User: How can a nanobody grip a mostly helical surface that mixes nonpolar side chains, exposed loop backbone and charges? The target is a Sel1 repeat family protein from Streptomyces, possibly just one domain.

Target sequence: MSVPATPDAALWRLVRAAYDDGHPISMQDAARAAELGYVQGMVVYGIGLGNVGRDAEAEGWLRRSITHGDPMGSVALGTLYLDRGDLDEAERVIRPVAESGNAGAKEALAEIRQRRAARR

Starting nanobody: QVQLVESGGGLVQAGGSLRLSCAASRSISSGYNMGWYRQAPGKQRELVADINFMGVTNYADSVKGRFTIARDNAKNTAYLQMNSLKPEDTAVYYCNARGFRRSSESLWGQGTQVTVSS

Computed backbone of the complex, before any changes:
């Protein structure tokens, strides 16, 4: 669920447009939204951080989004772990969301299992 | 097979504007990052701007404040608005799309020429 409203309604609309439709948002505005506690901002900022190789920061924000139940946060974090080859952590984060029916998580889980099979 | 088709290039006077478009030939997953690179004669291809599937933008220092990238996920299209063009912006501009995973291979367009005359 989204975080409680704060006084920055324009930033909220901006981060929702980014989250929902991919409309442009700067890294600075995504960071502000995450720091204000907007769950969608944590996801948008975390994904942006991962894109530029700031993986530890990305992980921190994505973990926070997951505590609020955002399945995109789980998929993004699992993908970050997959990119590092950390298959155990990727599965731990992805499996519950895949079992609840999330299609992106199901695809990620299938890839994790394929990679394990290929390594043996 | 997905192809990227660029349009909007051309000849323009310094100080002018152009808008480049890059359309995917068929639907690509919403997890693709899109961007523009350019290559001037005798130079290496360089990032101009990119936008990830969540809308987070990144710009080369040389174009900040002059160029704006956007995307329309429903149309699988990215746009580059180029204002205050300089002769130094003359290059072939290439559209790029790459999946969310770092291991994903890049898709490249054929390029569109932008020429800025003084």
């Amino acid at each position: 669920m989204s975080v409680p409203a704060t006084p920055d309604a324009a930033l909220w609309r901006l981060v929702r447009a980014a989250y929902d439709d991919g409309h442009p948002i700067s890294m600075q505005d995504a960071a502000r939204a995450a720091e204000l506690g907007y769950v969608q901002g944590m996801v948008v900022y975390g994904i942006g951080l991962g894109n530029v190789g700031r993986d530890a920061e990305a992980e921190g924000w994505l973990r926070r989004s997951i505590t609020h139940g955002d399945p995109m946060g789980s998929v993004a974090l699992g993908t970050l772990y997959l990119d590092r080859g950390d298959l155990d952590e990727a599965e731990r984060v992805i499996r519950p969301v895949a079992e609840s029916g999330n299609a992106g998580a199901k695809e990620a889980l299938a890839e994790i299992r394929q990679r394990r099979a290929a390594r043996r | 097979q997905v192809q990227l088709v660029e349009s909007g290039g051309g000849l323009v006077q310094a100080g002018g504007s152009l808008r480049l478009s890059c359309a995917a030939s068929r639907s690509i997953s919403s997890g693709y990052n899109m961007g523009w690179y350019r290559q001037a004669p005798g130079k290496q291809r360089e990032l101009v701007a990119d936008i990830n599937f969540m809308g987070v933008t990144n710009y080369a220092d040389s174009v900040k404040g002059r160029f704006t990238i956007a995307r329309d996920n429903a149309k699988n299209t990215a746009y580059l608005q180029m204002n205050s063009l300089k002769p130094e912006d003359t290059a072939v501009y290439y559209c790029n799309a790459r999946g969310f995973r770092r291991s994903s291979e890049s898709l490249w367009g054929q390029g569109t020429q932008v020429t800025v005359s003084s």

Advisor: It needs to match shape while finding partners for the polar groups it buries. All structures and outcomes here are computed, not measured in an assay. Numbering runs sequentially along each chain, with no antibody scheme. Every change is to the binder, and each step is compared with the current lead, initially the starting nanobody.

User: What does F53Q+R101L do? Binder F53, in CDR2, rests on target I47. Binder R101, in CDR3, touches target T79 and forms salt bridges with D83 and E111, near the like-charged R115.

Advisor: The pair gives a large predicted loss, with no reliable binding pose. Removing either the aromatic ring or the positive charge could be responsible.

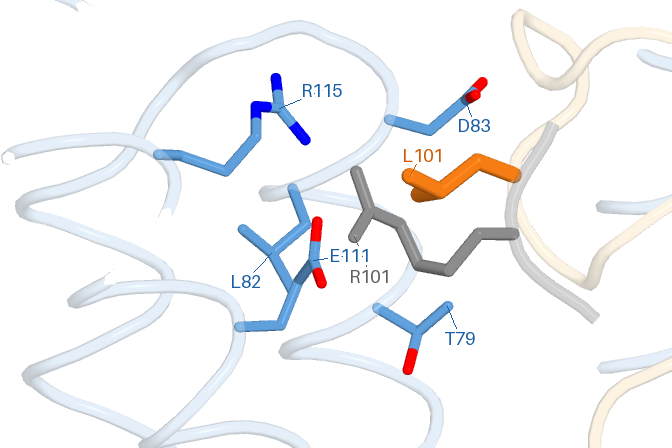
R101L beside target T79, D83, E111 and R115, with the old side chain gray, the new one orange and target residues blue. These views use one predicted model apiece and draw its polar contacts as dashes; the text goes by what most predictions agree on, which may be fewer bonds.

User: And R101N alone, at that same position between target D83 and E111?

Advisor: Predicted affinity falls sharply, and the complex becomes uncertain. Asparagine is polar but short and neutral, so it probably cannot replace arginine's reach toward the two acids.

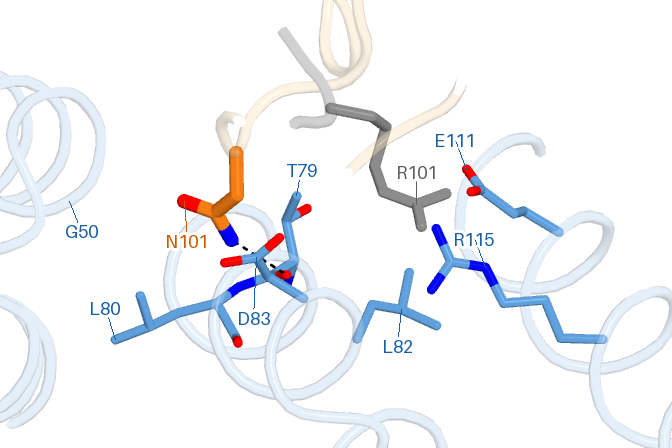
R101N with target T79, D83, E111 and R115.

User: What about M54L? In CDR2, binder M54 nestles among target Y19, V44, I47 and M72.

Advisor: That is computed to be strongly unfavorable, leaving no dependable pose. Leucine is also hydrophobic, but its branching may make it less adaptable than methionine in this design.

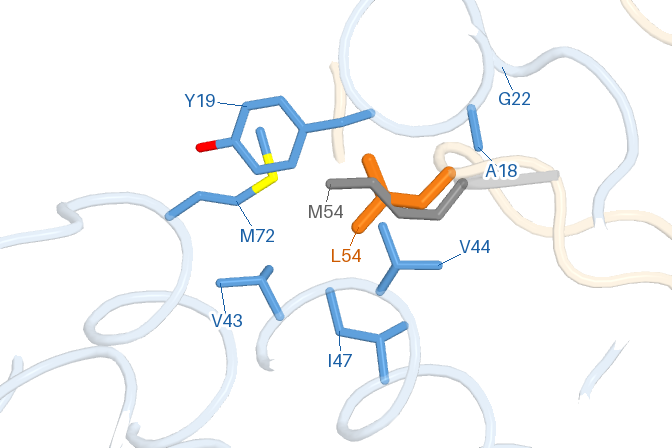
M54L among target Y19, V44, I47 and M72.

User: How does F100L fare? Binder F100, in CDR3, lies against target I47 and T79.

Advisor: It is expected to reduce affinity greatly, and the binder has no clear placement. The smaller leucine probably cannot cover the surface that a broad ring does.

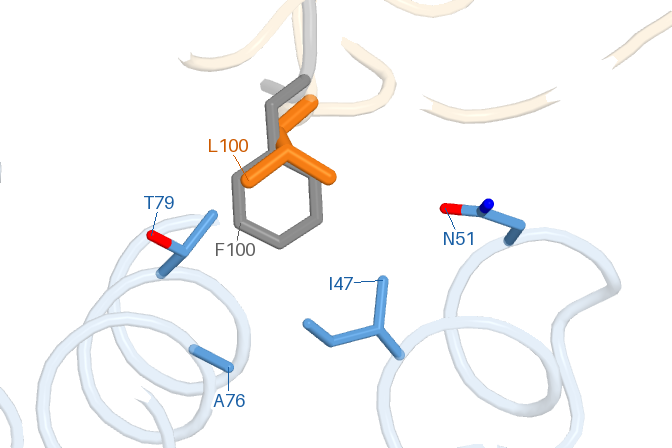
F100L near target I47, A76 and T79.

User: What of V56W+R101A? Binder V56, in CDR2, contacts target M27, V44 and G48, while R101 has its salt bridges to target D83 and E111.

Advisor: The predicted loss is large, with no settled pose. Tryptophan may crowd valine's niche, and alanine cannot form salt bridges, but their effects cannot be separated.

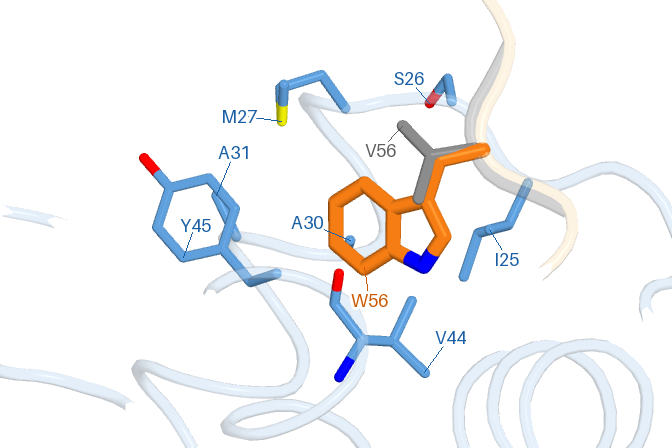
V56W laid onto the earlier design's pose, near target I25, M27 and V44.

User: What happens with M54I, in the pocket lined by target Y19, V44, I47 and M72?

Advisor: Predicted affinity drops steeply, and no convincing complex emerges. Isoleucine branches right beside the backbone, which may suit this pocket less well than methionine's flexible chain.

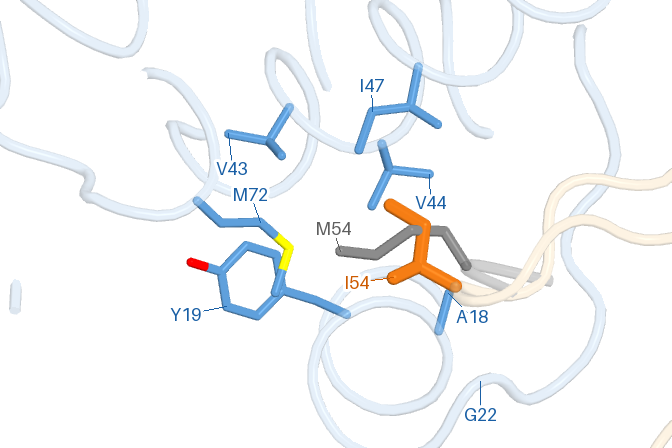
M54I among target Y19, V44, I47 and M72.

User: And G55P? Binder G55, in CDR2, makes a backbone-to-backbone hydrogen bond with target I25.

Advisor: This is computed to be highly unfavorable, with the pose unresolved. Proline lacks an amide hydrogen and restricts the backbone, so it plausibly disrupts a turn that relies on glycine's freedom.

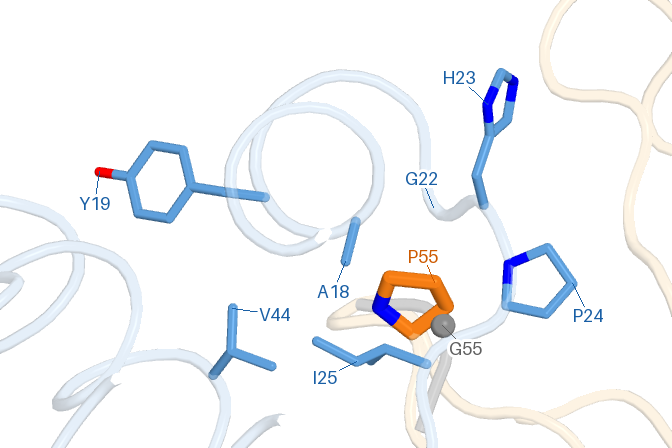
G55P laid onto the earlier design's pose, by target H23, P24 and I25.

User: How about N52L? Binder N52, in CDR2, only grazes target I47, G48 and N51.

Advisor: It brings a predicted gain and becomes the current lead. Binder L52 now sits against target I47 and N51, so firmer nonpolar packing is the likely benefit.

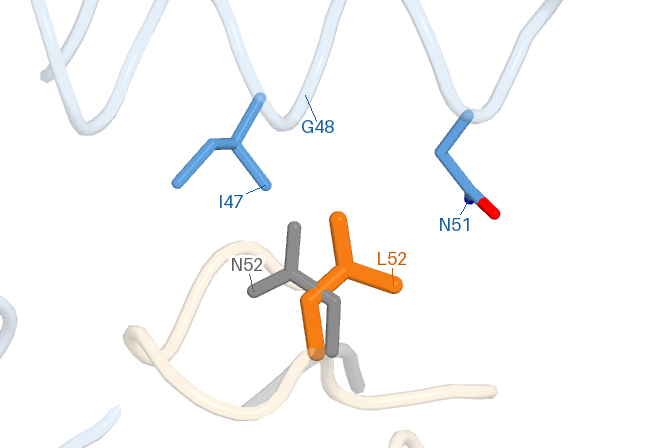
N52L facing target I47, G48 and N51.

User: On that lead, what does M54K+G55L do? Binder M54 touches target Y19, V43, V44, I47 and M72, and G55 pairs with target I25's backbone.

Advisor: Together they cause a large predicted loss, and no trustworthy pose remains. Lysine would put charge in a nonpolar pocket, while leucine could strain the glycine turn. Either might suffice.

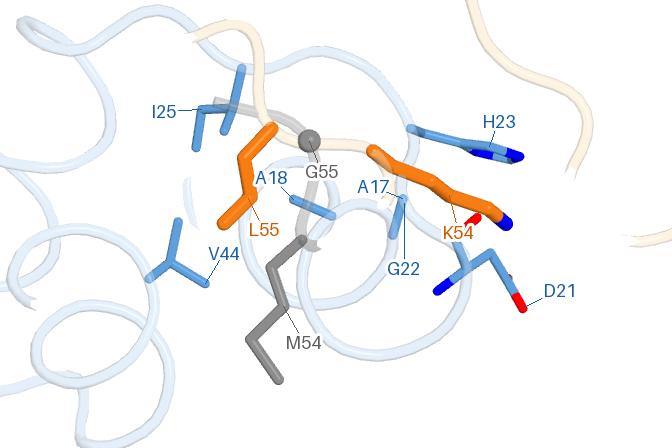
M54K+G55L laid onto the earlier design's pose, near target A18, I25 and V44.

User: What about I51P+R101N? Binder I51, in CDR2, leans on target P24. Binder R101 now touches target T79 and L82, besides bridging D83 and E111.

Advisor: Predicted affinity falls a long way, without a clear pose. R101N was already strongly unfavorable in the starting design, so this says little about proline itself.

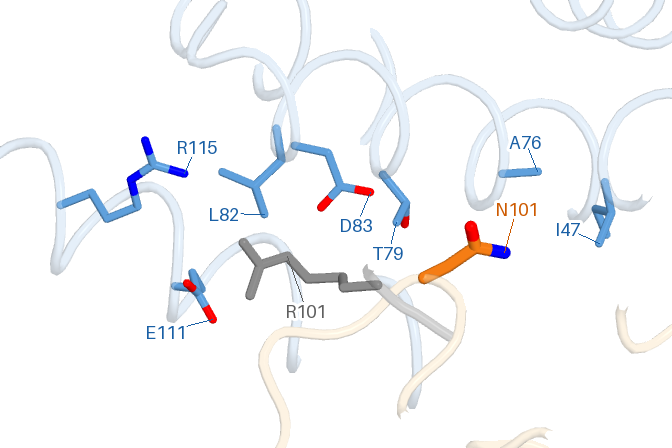
R101N laid onto the earlier design's pose, with target T79, D83 and E111.

User: What does M54L do with L52 present, where methionine contacts target Y19, V43, V44, I47 and M72?

Advisor: Predicted affinity is essentially unchanged, and the lead keeps methionine. Binder L54 retains target Y19, V44 and I47 but not V43 or M72. Since the same change was costly earlier, packing from L52 may make the loop more forgiving.

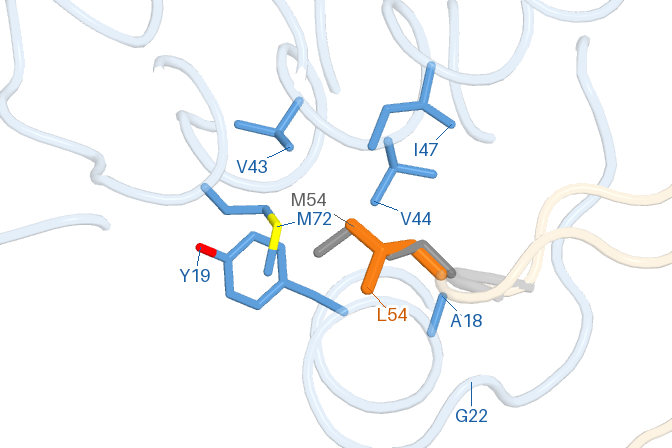
M54L with target Y19, V43, V44, I47 and M72.

User: And D50L+G55M? Binder D50, in CDR2, just brushes target N51, and G55 hydrogen-bonds to target I25.

Advisor: The combination is expected to reduce affinity severely, and its placement is uncertain. Every variant replacing G55 has fared poorly, suggesting a backbone requirement, though losing aspartate could also contribute.

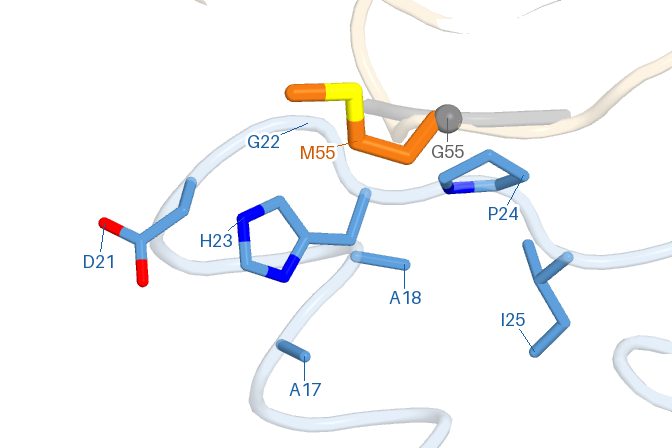
G55M laid onto the earlier design's pose, by target H23, P24 and I25.

User: How does I51Y+V56M fare? Binder I51 meets target P24, and V56 fits against target M27, V44 and G48.

Advisor: It is computed to be very unfavorable, with no reliable complex. Both replacements are larger and might crowd the contact, but neither can be singled out.

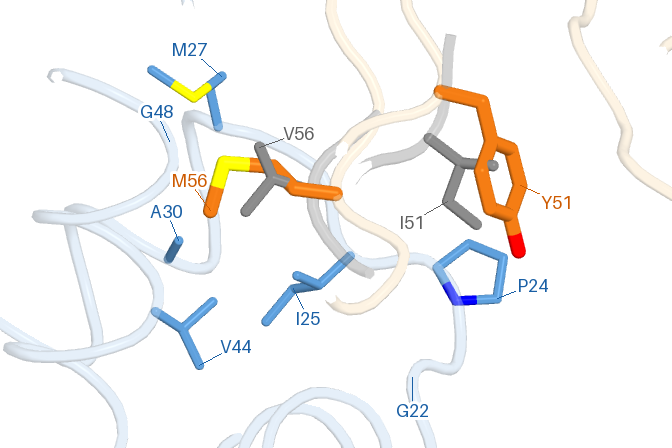
I51Y+V56M near target P24, M27, V44 and G48.

User: What about I51N alone, opposite target P24?

Advisor: There is a large predicted loss, and the pose is ill-defined. A compact hydrophobic side chain probably suits the proline ring better than an amide does, and may also support the nanobody's own fold.

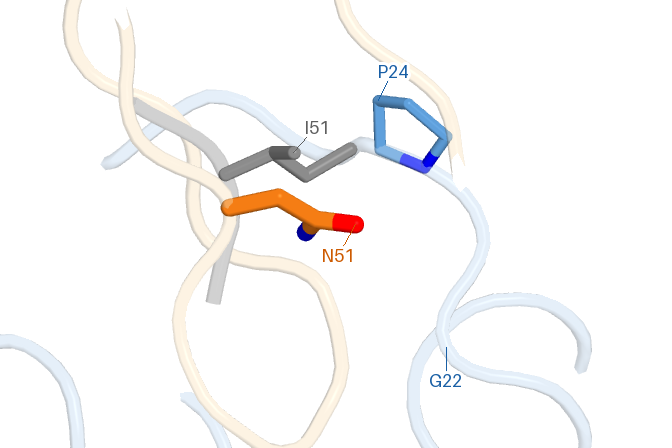
I51N beside target G22 and P24.

User: And N58R? Binder N58, in CDR2, lies only loosely against target M27, N51 and V52.

Advisor: Predicted affinity falls markedly, leaving no credible pose. Such light contacts do not explain it, although a long charged side chain may be hard to accommodate among these neutral residues.

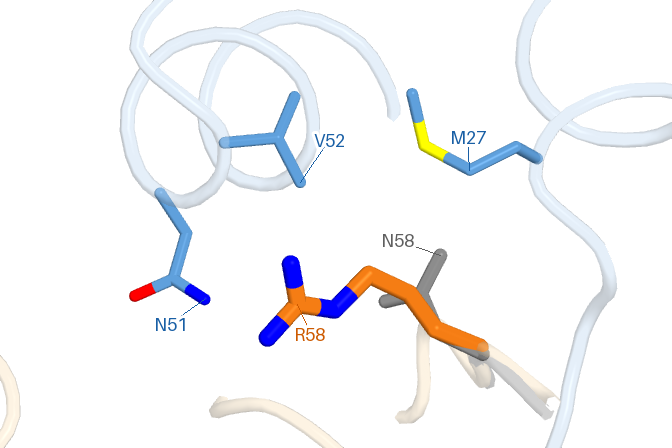
N58R near target M27, N51 and V52.

User: What does L52N+R102Y do? Binder L52 contacts target I47 and N51. Binder R102, in CDR3, forms a salt bridge with target D55, and its backbone hydrogen-bonds to target D83.

Advisor: The result is a large predicted loss with no stable placement. Restoring asparagine undoes the earlier gain, and tyrosine removes a charge pairing. Both probably matter, but tyrosine's share is not isolated.

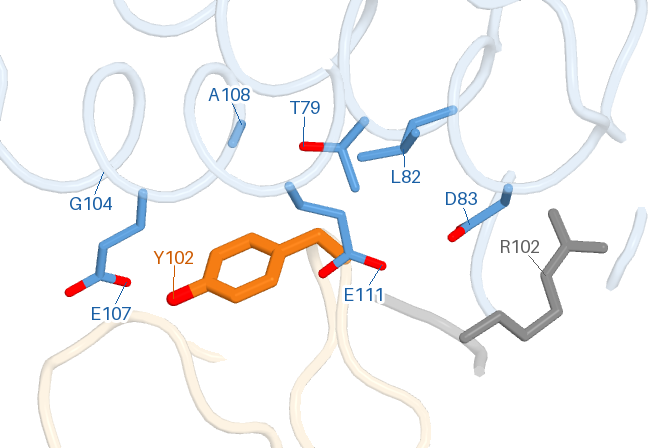
R102Y laid onto the earlier design's pose, near target D83, E107 and E111.

User: How about F100W? In the current lead, binder F100 covers target I47, A76 and T79.

Advisor: The prediction is about neutral, so phenylalanine stays. Binder W100 touches target M72, V75, A76 and T79 but leaves I47, while binder R101 loses target L82. The larger ring seems to trade one set of contacts for another.

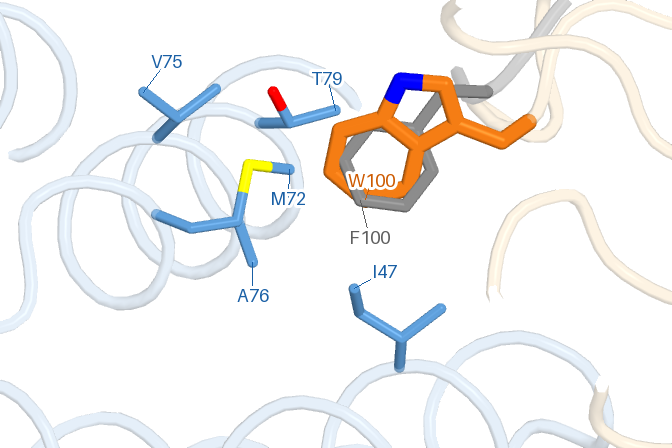
F100W among target I47, M72, V75, A76 and T79.

User: And G99R? Binder G99, in CDR3, has no consistent contact with the target.

Advisor: It is expected to enhance affinity and joins L52 in the current lead. Binder R99 rests against target E107, and F100 gains target L82, A108 and E111. Binder R101 loses target T79, L82 and its E111 salt bridge. The benefit may come from both positive charge near an acid and a repositioned loop.

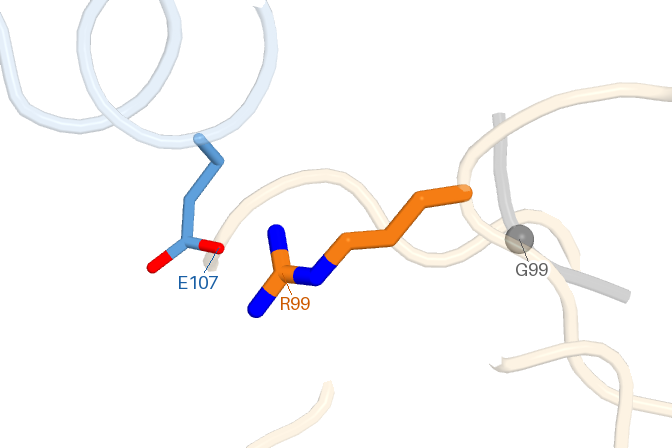
G99R beside target E107.

User: What about L52T+R98H? Binder L52 lies on target I47 and N51, while R98, in CDR3, hardly reaches target N51.

Advisor: Predicted affinity rises, and both changes enter the current lead. Binder T52 keeps leucine's partners, and H98 still only skims target N51. Binder N33, in CDR1, gains a hydrogen bond to target N51, and framework A70 meets target P24. Binder F100 returns to target I47, leaving L82, A108 and E111. Smaller side chains may let the loops settle around target N51, but neither change earns the credit alone.

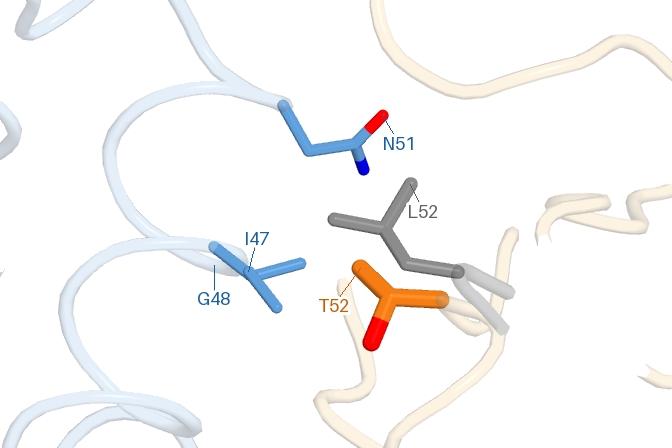
L52T facing target I47, G48 and N51.

User: Which design is best overall?

Advisor: The one carrying N52T+R98H+G99R relative to the start. Its predicted gain is large, and its interface is modelled with confidence.

Final sequence: QVQLVESGGGLVQAGGSLRLSCAASRSISSGYNMGWYRQAPGKQRELVADITFMGVTNYADSVKGRFTIARDNAKNTAYLQMNSLKPEDTAVYYCNAHRFRRSSESLWGQGTQVTVSS

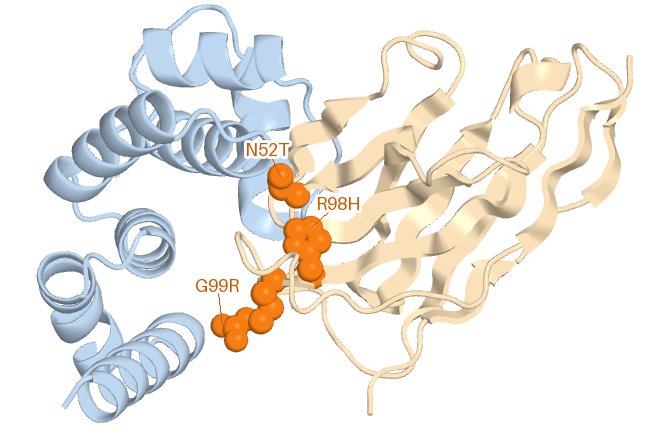
The whole final complex, with the target pale blue, the binder pale orange and side chains that differ from the start as orange spheres.

User: What does this target want from a binder?

Advisor: The predictions favor a closely fitted CDR2. Binder G55 and T57 pair with target I25's backbone, I51 covers target P24, and compact V56 fits against target M27, V44 and G48. Flexible, nonpolar M54 fills the pocket around target Y19, V44 and I47, with F53 alongside. Binder position 52 does well with leucine, or threonine accompanied by H98, and binder N33 and D50 supply hydrogen bonds to target N51.

In CDR3, they favor an aromatic ring at 100, near target T79, flanked by arginines. In the final model, binder R99 pairs with target E107, R101 with target D55 and D83, and R102 with target E111. Those partners shift between designs, so positive charge facing the acidic patch may matter more than any particular pairing.

The predictions argue against replacing binder G55 or R101, and against asparagine at 51, isoleucine at 54, arginine at 58 or leucine at 100. Leucine at 54 is tolerated only in the design with L52. Extra bulk at 51 or 56, lysine at 54 and tyrosine at 102 also look risky, though that evidence comes only from paired changes.